Tuning an antibody Fv against a bacterial thioredoxin

The target is a thioredoxin from Betaproteobacteria, one of a family of small disulfide-exchange proteins. The site is formed mostly by loops, with parts of a helix and strands, and mixes charged and hydrophobic residues.

Target sequence: MDSPPLHLICLCAAWCGTCRDYAAVMDALRAEFPALRFSWVDVEDQADLVDPVDINDFPTLLITRDGQPVFFGILRPQADALRRLIQSQLADMPAPLTDADAVGLAQRLRDLL

Starting Fv: VH: QVQLLESGAELARPGASVKLSCKASGYTFTDYEMQWVRQRPGQGLEWIGAIDPKRGKTRYSQKFKGKATLTADTSSSTASMQLSSLASEDSAVYYCARVDGYPRYWGQGTSVTVSS VL: DIQMTQSPSSLSASLGGKVTITCKANQDIYYKLAWYQHKPGKGPRLLIYYADNRASGISSRFSGSGSGRDYSFSISNLEPEDAATYYCLQDSIKSVTFGGGTKLEIK

Structure prediction before any mutation:
Amino acid sequence: MDSPPLHLICLCAAWCGTCRDYAAVMDALRAEFPALRFSWVDVEDQADLVDPVDINDFPTLLITRDGQPVFFGILRPQADALRRLIQSQLADMPAPLTDADAVGLAQRLRDLL
Amino acid sequence: QVQLLESGAELARPGASVKLSCKASGYTFTDYEMQWVRQRPGQGLEWIGAIDPKRGKTRYSQKFKGKATLTADTSSSTASMQLSSLASEDSAVYYCARVDGYPRYWGQGTSVTVSS
Amino acid sequence: DIQMTQSPSSLSASLGGKVTITCKANQDIYYKLAWYQHKPGKGPRLLIYYADNRASGISSRFSGSGSGRDYSFSISNLEPEDAATYYCLQDSIKSVTFGGGTKLEIK
Repeated sequence: MDSPPLHLICLCAAWCGTCRDYAAVMDALRAEFPALRFSWVDVEDQADLVDPVDINDFPTLLITRDGQPVFFGILRPQADALRRLIQSQLADMPAPLTDADAVGLAQRLRDLL
Repeated sequence: QVQLLESGAELARPGASVKLSCKASGYTFTDYEMQWVRQRPGQGLEWIGAIDPKRGKTRYSQKFKGKATLTADTSSSTASMQLSSLASEDSAVYYCARVDGYPRYWGQGTSVTVSS
Repeated sequence: DIQMTQSPSSLSASLGGKVTITCKANQDIYYKLAWYQHKPGKGPRLLIYYADNRASGISSRFSGSGSGRDYSFSISNLEPEDAATYYCLQDSIKSVTFGGGTKLEIK
């Protein structure tokens, strides 16, 4: 069947205080954008996939289009902020990131997710 | 309603150890991180460390590594902090706090006095 | 470790006035800054989280702003109950750090 237009992946740890807020934001946006895929990756459960990347804090958001990273970074847990980012990605369809960490992480997570 | 009941005041001699407890109620204990904070007389708030009670994983301020040991007992919904090798500088009020985004629900504090 | 420099360490202000307190981090903390009120004999009270979000039940007289390394907190239309010590807090996977505190007196 068809690939989703975008896949939003939140990288977080269960003990991280802001991760619950991110989960709530993603749930709200999942209802608003039913064609998109939303996934949660616990970085301690998936350490072998995430540890090669130097992530300085959590939560961290990875967005892929056709398996290619188009956003990798920290975005505050606000629905309006995430909505604007989603809409920009769908409208502008920017070129994939070339950052080796983002590309490698996206490839490793593709098989898991 | 969320409540954090801290153990009673402690009087200790230099070099001793004490164990402070924080009994939680009104929520699912394993769903939320617990943090510990102190305030020495006339000083500001200092973060000590945090524990994920579900996995038992801890993280500490560099200053308190080796001084504080955090544990959690899920069967009694109680977080504990052991302070070792007490010195007069450890005399303070110690708080536990449950994290909801940030530390939001606080115990009333446990006084620890270290004197010879 | 992340260091937080909070200014000023104390201030005095009149009823109905406005005060502004700042915190500066030694590295980017993005949006992950909170502000607390602390009165003797009570646990700290969360006022602002994520730099500019008021906690539930907190008056609109309290506000926060900032990004990156530089953050500000303001109280407008000061009331006698605002006399307290105020702290910023940053929370990251590496550490949690309070600012040094600001003691506010209402005259």

All structures and effects on binding are a model's estimates, not measurements. Numbering is sequential along each chain. Binder residues are marked VH or VL, and unmarked residues belong to the target. Each candidate is made from the current lead, initially the starting Fv.

The first candidate, VH Arg55→Asp/VL Ile93→Trp, replaces an arginine salt-bridged to Asp42 and Asp45 and an isoleucine lying against Trp15 and Asn56 through Phe58. These mutations are predicted to make it far inferior to the current lead. No reliable pose emerges, but charge repulsion and crowding by the bulky indole are both plausible.

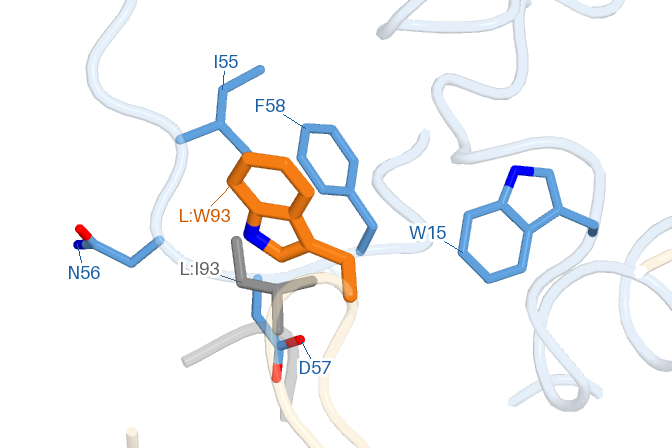
VL Ile93→Trp near Trp15 and Phe58, with the old side chain gray, the new one orange and target residues blue. Only one of the repeated predictions is pictured each time, with dashes for its possible hydrogen bonds; the discussion ignores those that don't recur across predictions.

VL Tyr31→Met/VL Tyr50→Phe changes one tyrosine resting on Arg76 and Pro77 and another hydrogen-bonded to Asp21. Afterward, the predicted affinity is much lower. The binder's placement is uncertain, and losing either the first ring or the second hydroxyl could be responsible.

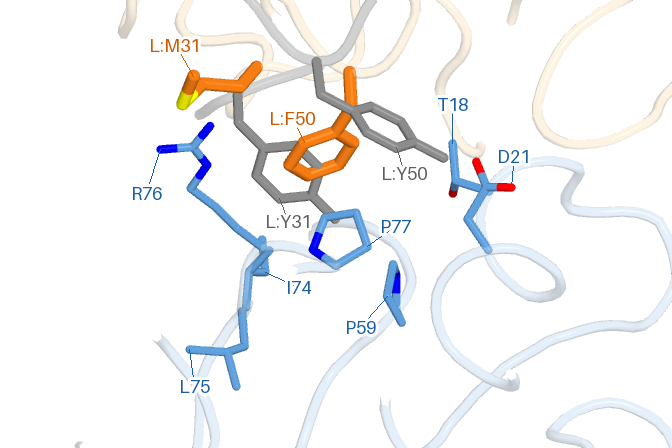
VL Tyr31→Met/VL Tyr50→Phe near Asp21, Arg76 and Pro77.

VH Arg59→Ser/VL Asp52→Asn alters an arginine that grazes Trp15 and an aspartate paired with Arg76. When modelled, the pair hurts binding badly. The new contacts are unresolved, though a neutral amide cannot keep the salt bridge.

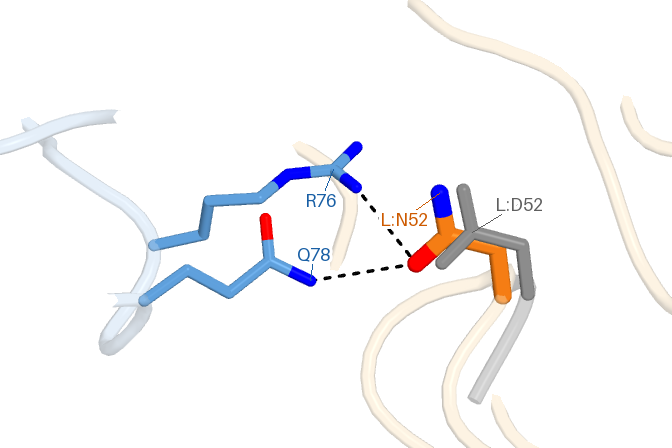
VL Asp52→Asn near Arg76 and Gln78.

In VH Lys57→Arg/VL Ser92→Ala, the original lysine bridges to Glu44 and the serine brushes Asp57. This variant is expected to bind worse. Both mutations are conservative, and without a dependable structure the loss is unexplained.

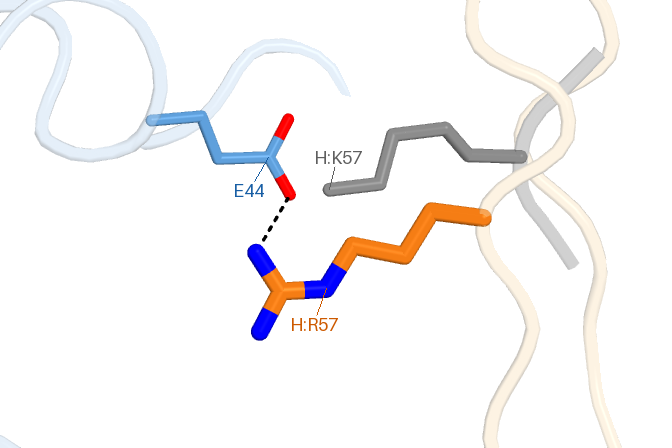
VH Lys57→Arg beside Glu44.

VL Lys32→Asn/VL Asn53→Asp replaces a lysine that pairs with Asp57 and hydrogen-bonds to the Phe58 backbone, and an asparagine skirting Arg76. The computed result is a far inferior binder with no settled pose. The shorter, neutral side chain probably cannot reproduce the lysine's bonds, although the added acid may also matter.

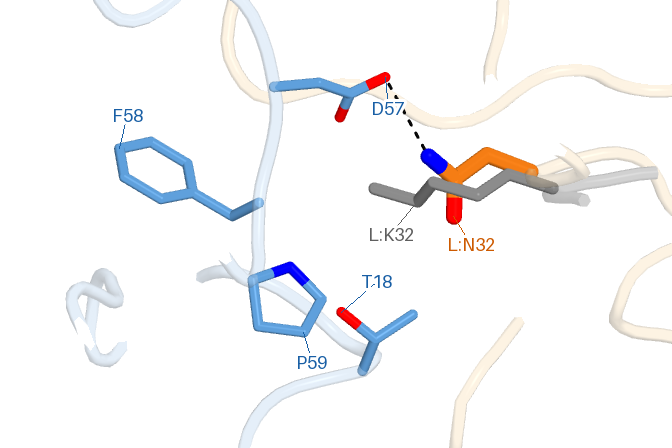
VL Lys32→Asn near Asp57 and Phe58.

VH Asp31→Ser/VH Arg59→Ser changes a residue with a backbone hydrogen bond to Arg20, along with the arginine near Trp15. Predicted affinity falls. Serine could keep a backbone bond, and the complex is too uncertain to reveal a cause.

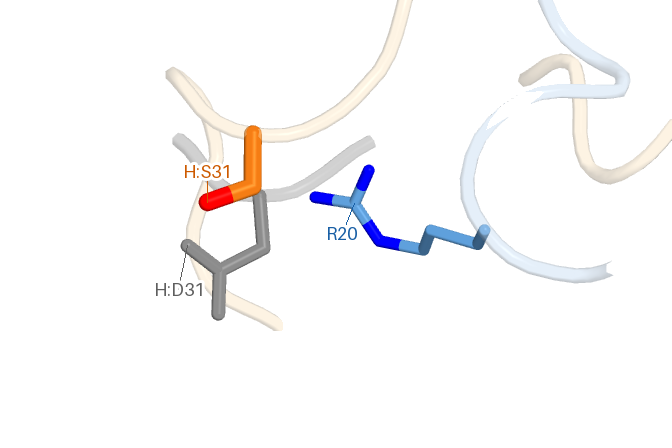
VH Asp31→Ser beside Arg20.

VH Val99→Glu/VL Asp91→His replaces residues in only faint contact with Gly17 and Asp57, respectively. In the model this helps binding, and the candidate becomes the current lead. VH Glu99 hydrogen-bonds to the Gly17 backbone and forms a salt bridge with Arg20, while VL His91 just reaches Thr18. Elsewhere, VH Asp100 pairs with Arg20, VL Lys94 pairs with Asp54, and VL Tyr31 meets Thr18. Better charge matching around Arg20 is a likely contributor, but neither mutation is tested alone.

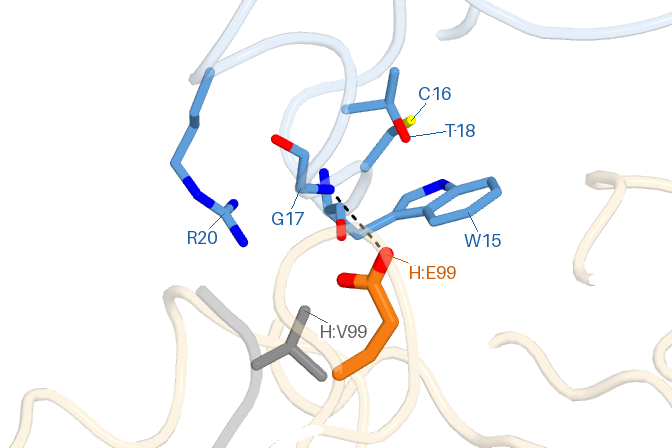
VH Val99→Glu near Gly17 and Arg20.

VH Arg55→His/VH Gly101→Tyr changes the arginine now bridging Glu44 and Asp45 and a glycine close to Gly17 and Thr18. This variant is expected to bind far worse. It cannot be placed reliably, but a mostly neutral histidine may serve the acidic patch poorly, and tyrosine may not fit where glycine does.

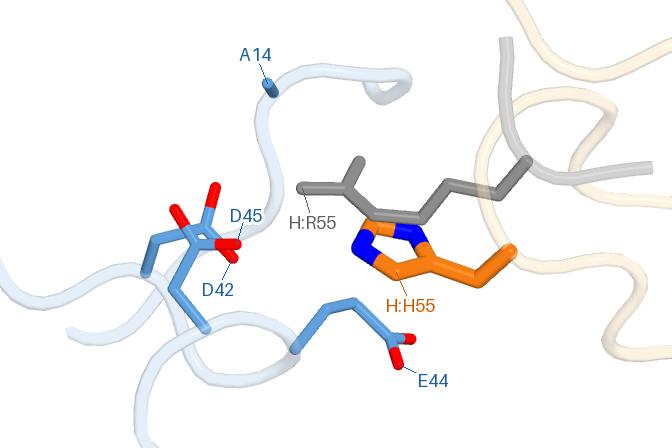
VH Arg55→His near Asp42, Glu44 and Asp45.

VL Tyr31→Gln/VL Lys94→Tyr removes a ring lying on Thr18, Arg76 and Pro77 and a lysine contacting Asp54 and Asn56. The predicted binder is far inferior to the current lead. Its pose is doubtful, and lost aromatic packing or the lost salt bridge could explain the decline.

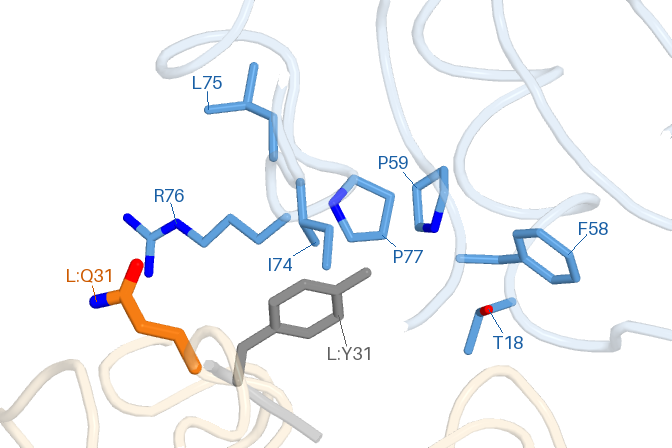
VL Tyr31→Gln near Thr18, Arg76 and Pro77.

VH Tyr102→Gly/VH Pro103→Arg alters CDR-H3 residues that have no lasting contact with the target. After these mutations the predicted affinity is much higher, and the candidate becomes the current lead. VH Arg103 forms a salt bridge with Asp21, while VH Gly102 stays clear of the target and VH Glu99 loses its bond to Gly17. The new charge pair probably helps, and removing the tyrosine and the rigid proline may let the loop adjust.

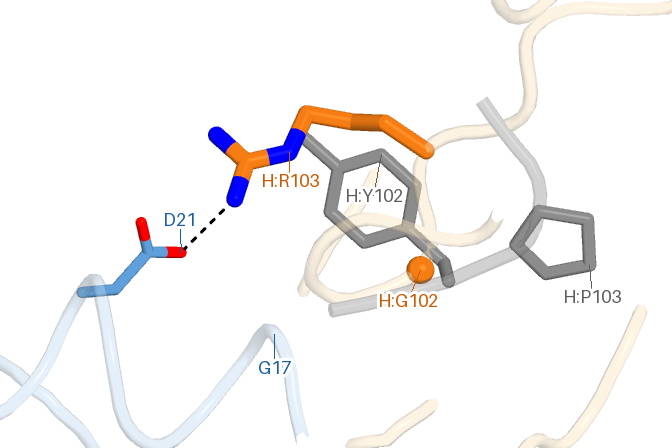
VH Tyr102→Gly/VH Pro103→Arg near Gly17 and Asp21, with the old binder laid onto the new pose.

VH Arg103→Gly/VL Tyr31→Arg removes that partner of Asp21 and the ring on Thr18, Arg76 and Pro77. Computed binding suffers greatly. No trustworthy structure results, but the salt bridge is necessarily gone, and VL Arg31 may repel Arg76.

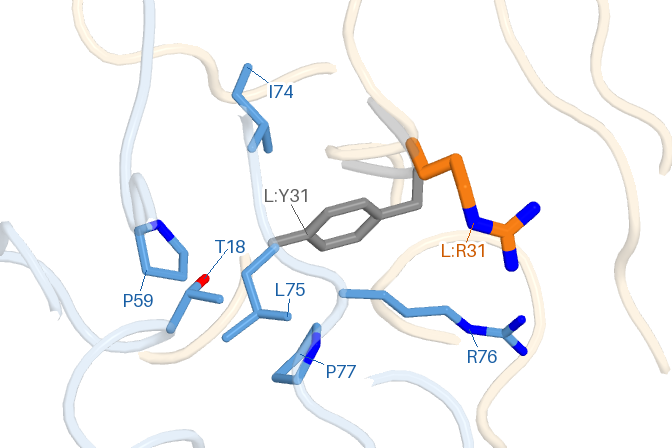
VL Tyr31→Arg near Thr18, Arg76 and Pro77.

VL Tyr31→Trp/VL Lys94→Asn changes the same ring and a lysine that now only skims Ile55 and Asn56. This variant is expected to bind about the same, so the current lead stays. The indole keeps the tyrosine's contacts and extends to Pro59, Ile74 and Leu75, VL Tyr30 meets Asp57, and VL Asn94 grazes Asn56. Either the broader packing adds little or losing the lysine offsets it.

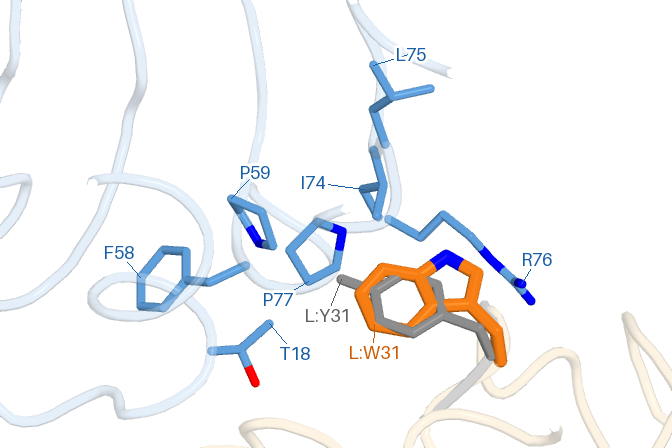
VL Tyr31→Trp near Pro59, Ile74 and Leu75.

VH Asp52→Phe/VL Tyr31→Trp combines that ring enlargement with replacement of an aspartate lying on Trp15, close to the like-charged Glu44. The pair is predicted to make a superior binder, which becomes the current lead. VH Phe52 rests on Ala14 and Trp15, VL Trp31 adds Pro59 and Leu75, and VL Tyr30 meets Asp57. VH Lys57 and VH Arg59 settle against Trp15 as VH Glu33 leaves it, and VH Arg55 loses its packing against Glu44 while keeping the salt bridge. Since the previous candidate also carries the tryptophan, the gain plausibly comes from trading a repelled charge for a hydrophobic ring, though that mutation is not isolated.

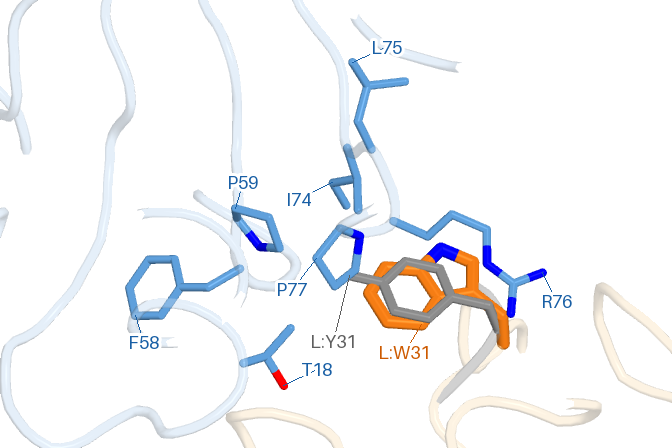
VL Tyr31→Trp near Thr18, Pro59, Leu75 and Pro77.

VH Arg55→Gln/VL Tyr50→Phe removes the charge bridging Asp42, Glu44 and Asp45 and the hydroxyl bonded to Asp21. The modelled affinity is lower. VH Gln55 makes only glancing contacts, VH Arg59 slips off Trp15, and VL Phe50 keeps its packing without the hydrogen bonds to Asp21 and Arg76. Polar losses at either position could account for the drop.

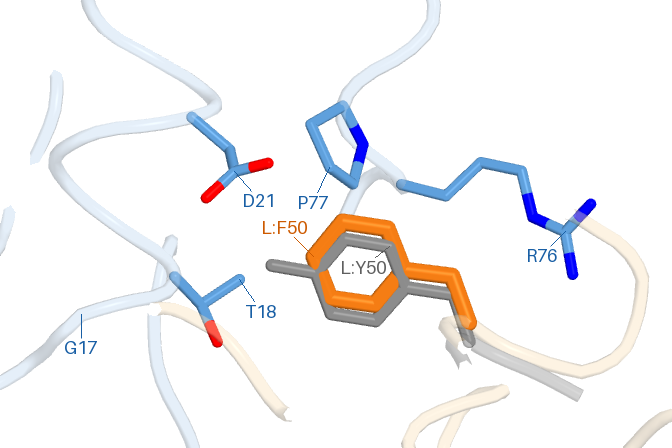
VL Tyr50→Phe near Thr18, Asp21 and Pro77.

VH Gly101→Leu/VL Tyr30→Ser changes the glycine beside Gly17, Thr18 and Asp21 and a tyrosine covering Asn56, Asp57 and Ile74. In the prediction, this hurts binding severely. VL Ser30 makes no stable contact, VH Leu101 merely brushes Asp21, VH Arg103 loses its salt bridge, and VL Trp31 leaves Pro59. Lost packing and a disturbed CDR-H3 may both contribute.

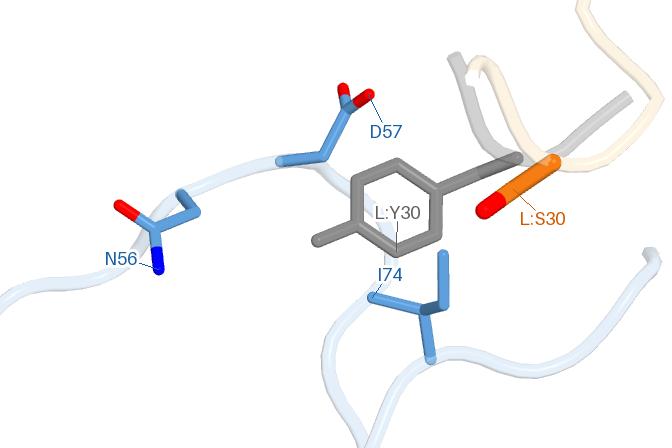
VL Tyr30→Ser near Asn56, Asp57 and Ile74.

VH Asp31→Tyr/VH Gly101→Ile alters the residue whose backbone bonds to Arg20, together with the same glycine. This variant is expected to bind worse. VH Ile101 packs against Gly17, but VH Tyr31 hardly reaches Arg20, and the bridge from VH Arg103 to Asp21 again disappears. That recurrence suggests that bulk at VH position 101 displaces the arginine.

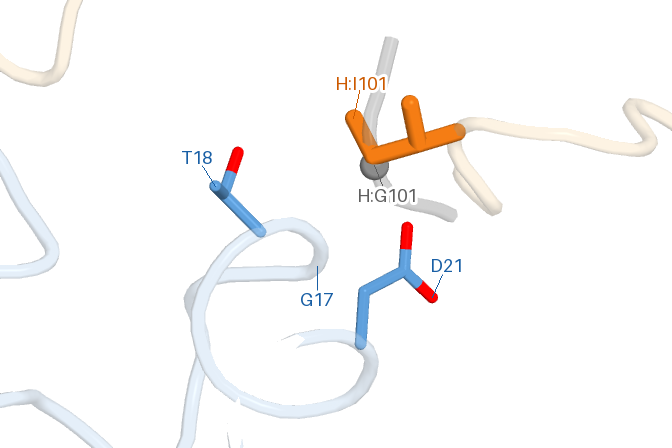
VH Gly101→Ile near Gly17, Thr18 and Asp21.

VH Tyr32→Pro/VH Arg103→Tyr replaces a ring lying against Arg20 and the arginine paired with Asp21. The mutations are predicted to leave the binder inferior to the current lead. The proline scarcely meets Arg20 and the new tyrosine finds no steady partner. These losses apparently outweigh any relief from VH Asp100 no longer sitting near Asp21.

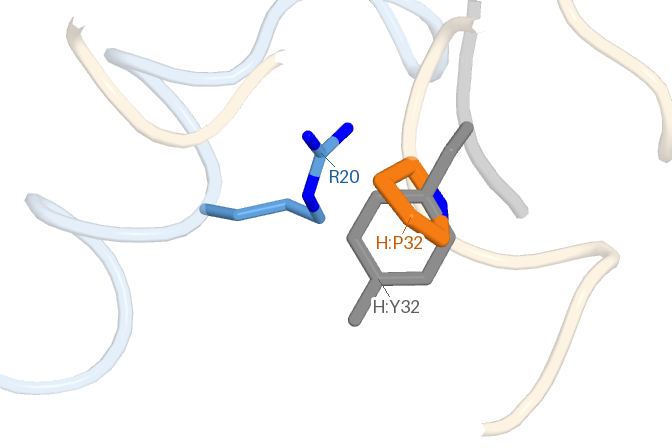
VH Tyr32→Pro beside Arg20.

The best design overall carries VH Asp52→Phe/VH Val99→Glu/VH Tyr102→Gly/VH Pro103→Arg/VL Tyr31→Trp/VL Asp91→His. It is predicted to bind far better than the starting Fv, and its interface is modelled with confidence.

Final Fv: VH: QVQLLESGAELARPGASVKLSCKASGYTFTDYEMQWVRQRPGQGLEWIGAIFPKRGKTRYSQKFKGKATLTADTSSSTASMQLSSLASEDSAVYYCAREDGGRRYWGQGTSVTVSS VL: DIQMTQSPSSLSASLGGKVTITCKANQDIYWKLAWYQHKPGKGPRLLIYYADNRASGISSRFSGSGSGRDYSFSISNLEPEDAATYYCLQHSIKSVTFGGGTKLEIK

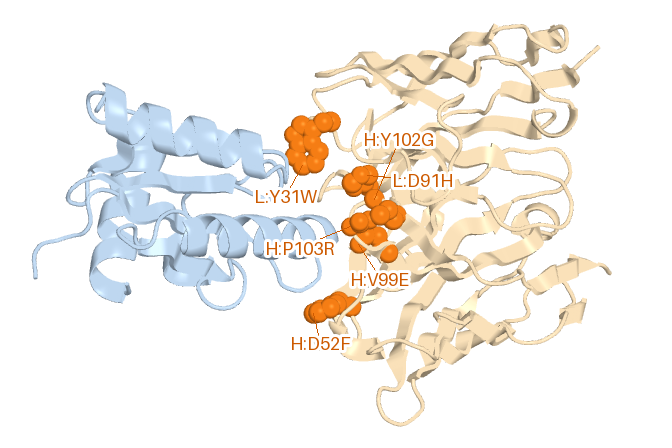
The final complex, with the target pale blue, the binder pale orange and side chains that differ from the start as orange spheres.

The predictions favor a binder that matches this target's charges locally. Positive side chains suit VH 55 and VH 57 at the acidic patch around Glu44, VH 103 at Asp21, and VL 32 at Asp57. Acidic ones suit VH 99 and VH 100 near Arg20, and VL 52 at Arg76. Packing comes from VH Phe52 and VL Ile93 on Trp15, VH Tyr32 on Arg20, VL Tyr30 on Ile74, tyrosine or tryptophan at VL 31 on Pro77, and VL Tyr50, whose hydroxyl also bonds to Asp21.

Because the mutations come in pairs, these individual preferences remain inferences. With that caution, the predictions argue against neutralizing or reversing paired charges, stripping the rings from CDR-L1, enlarging VL Ile93, or putting a bulky residue in place of VH Gly101.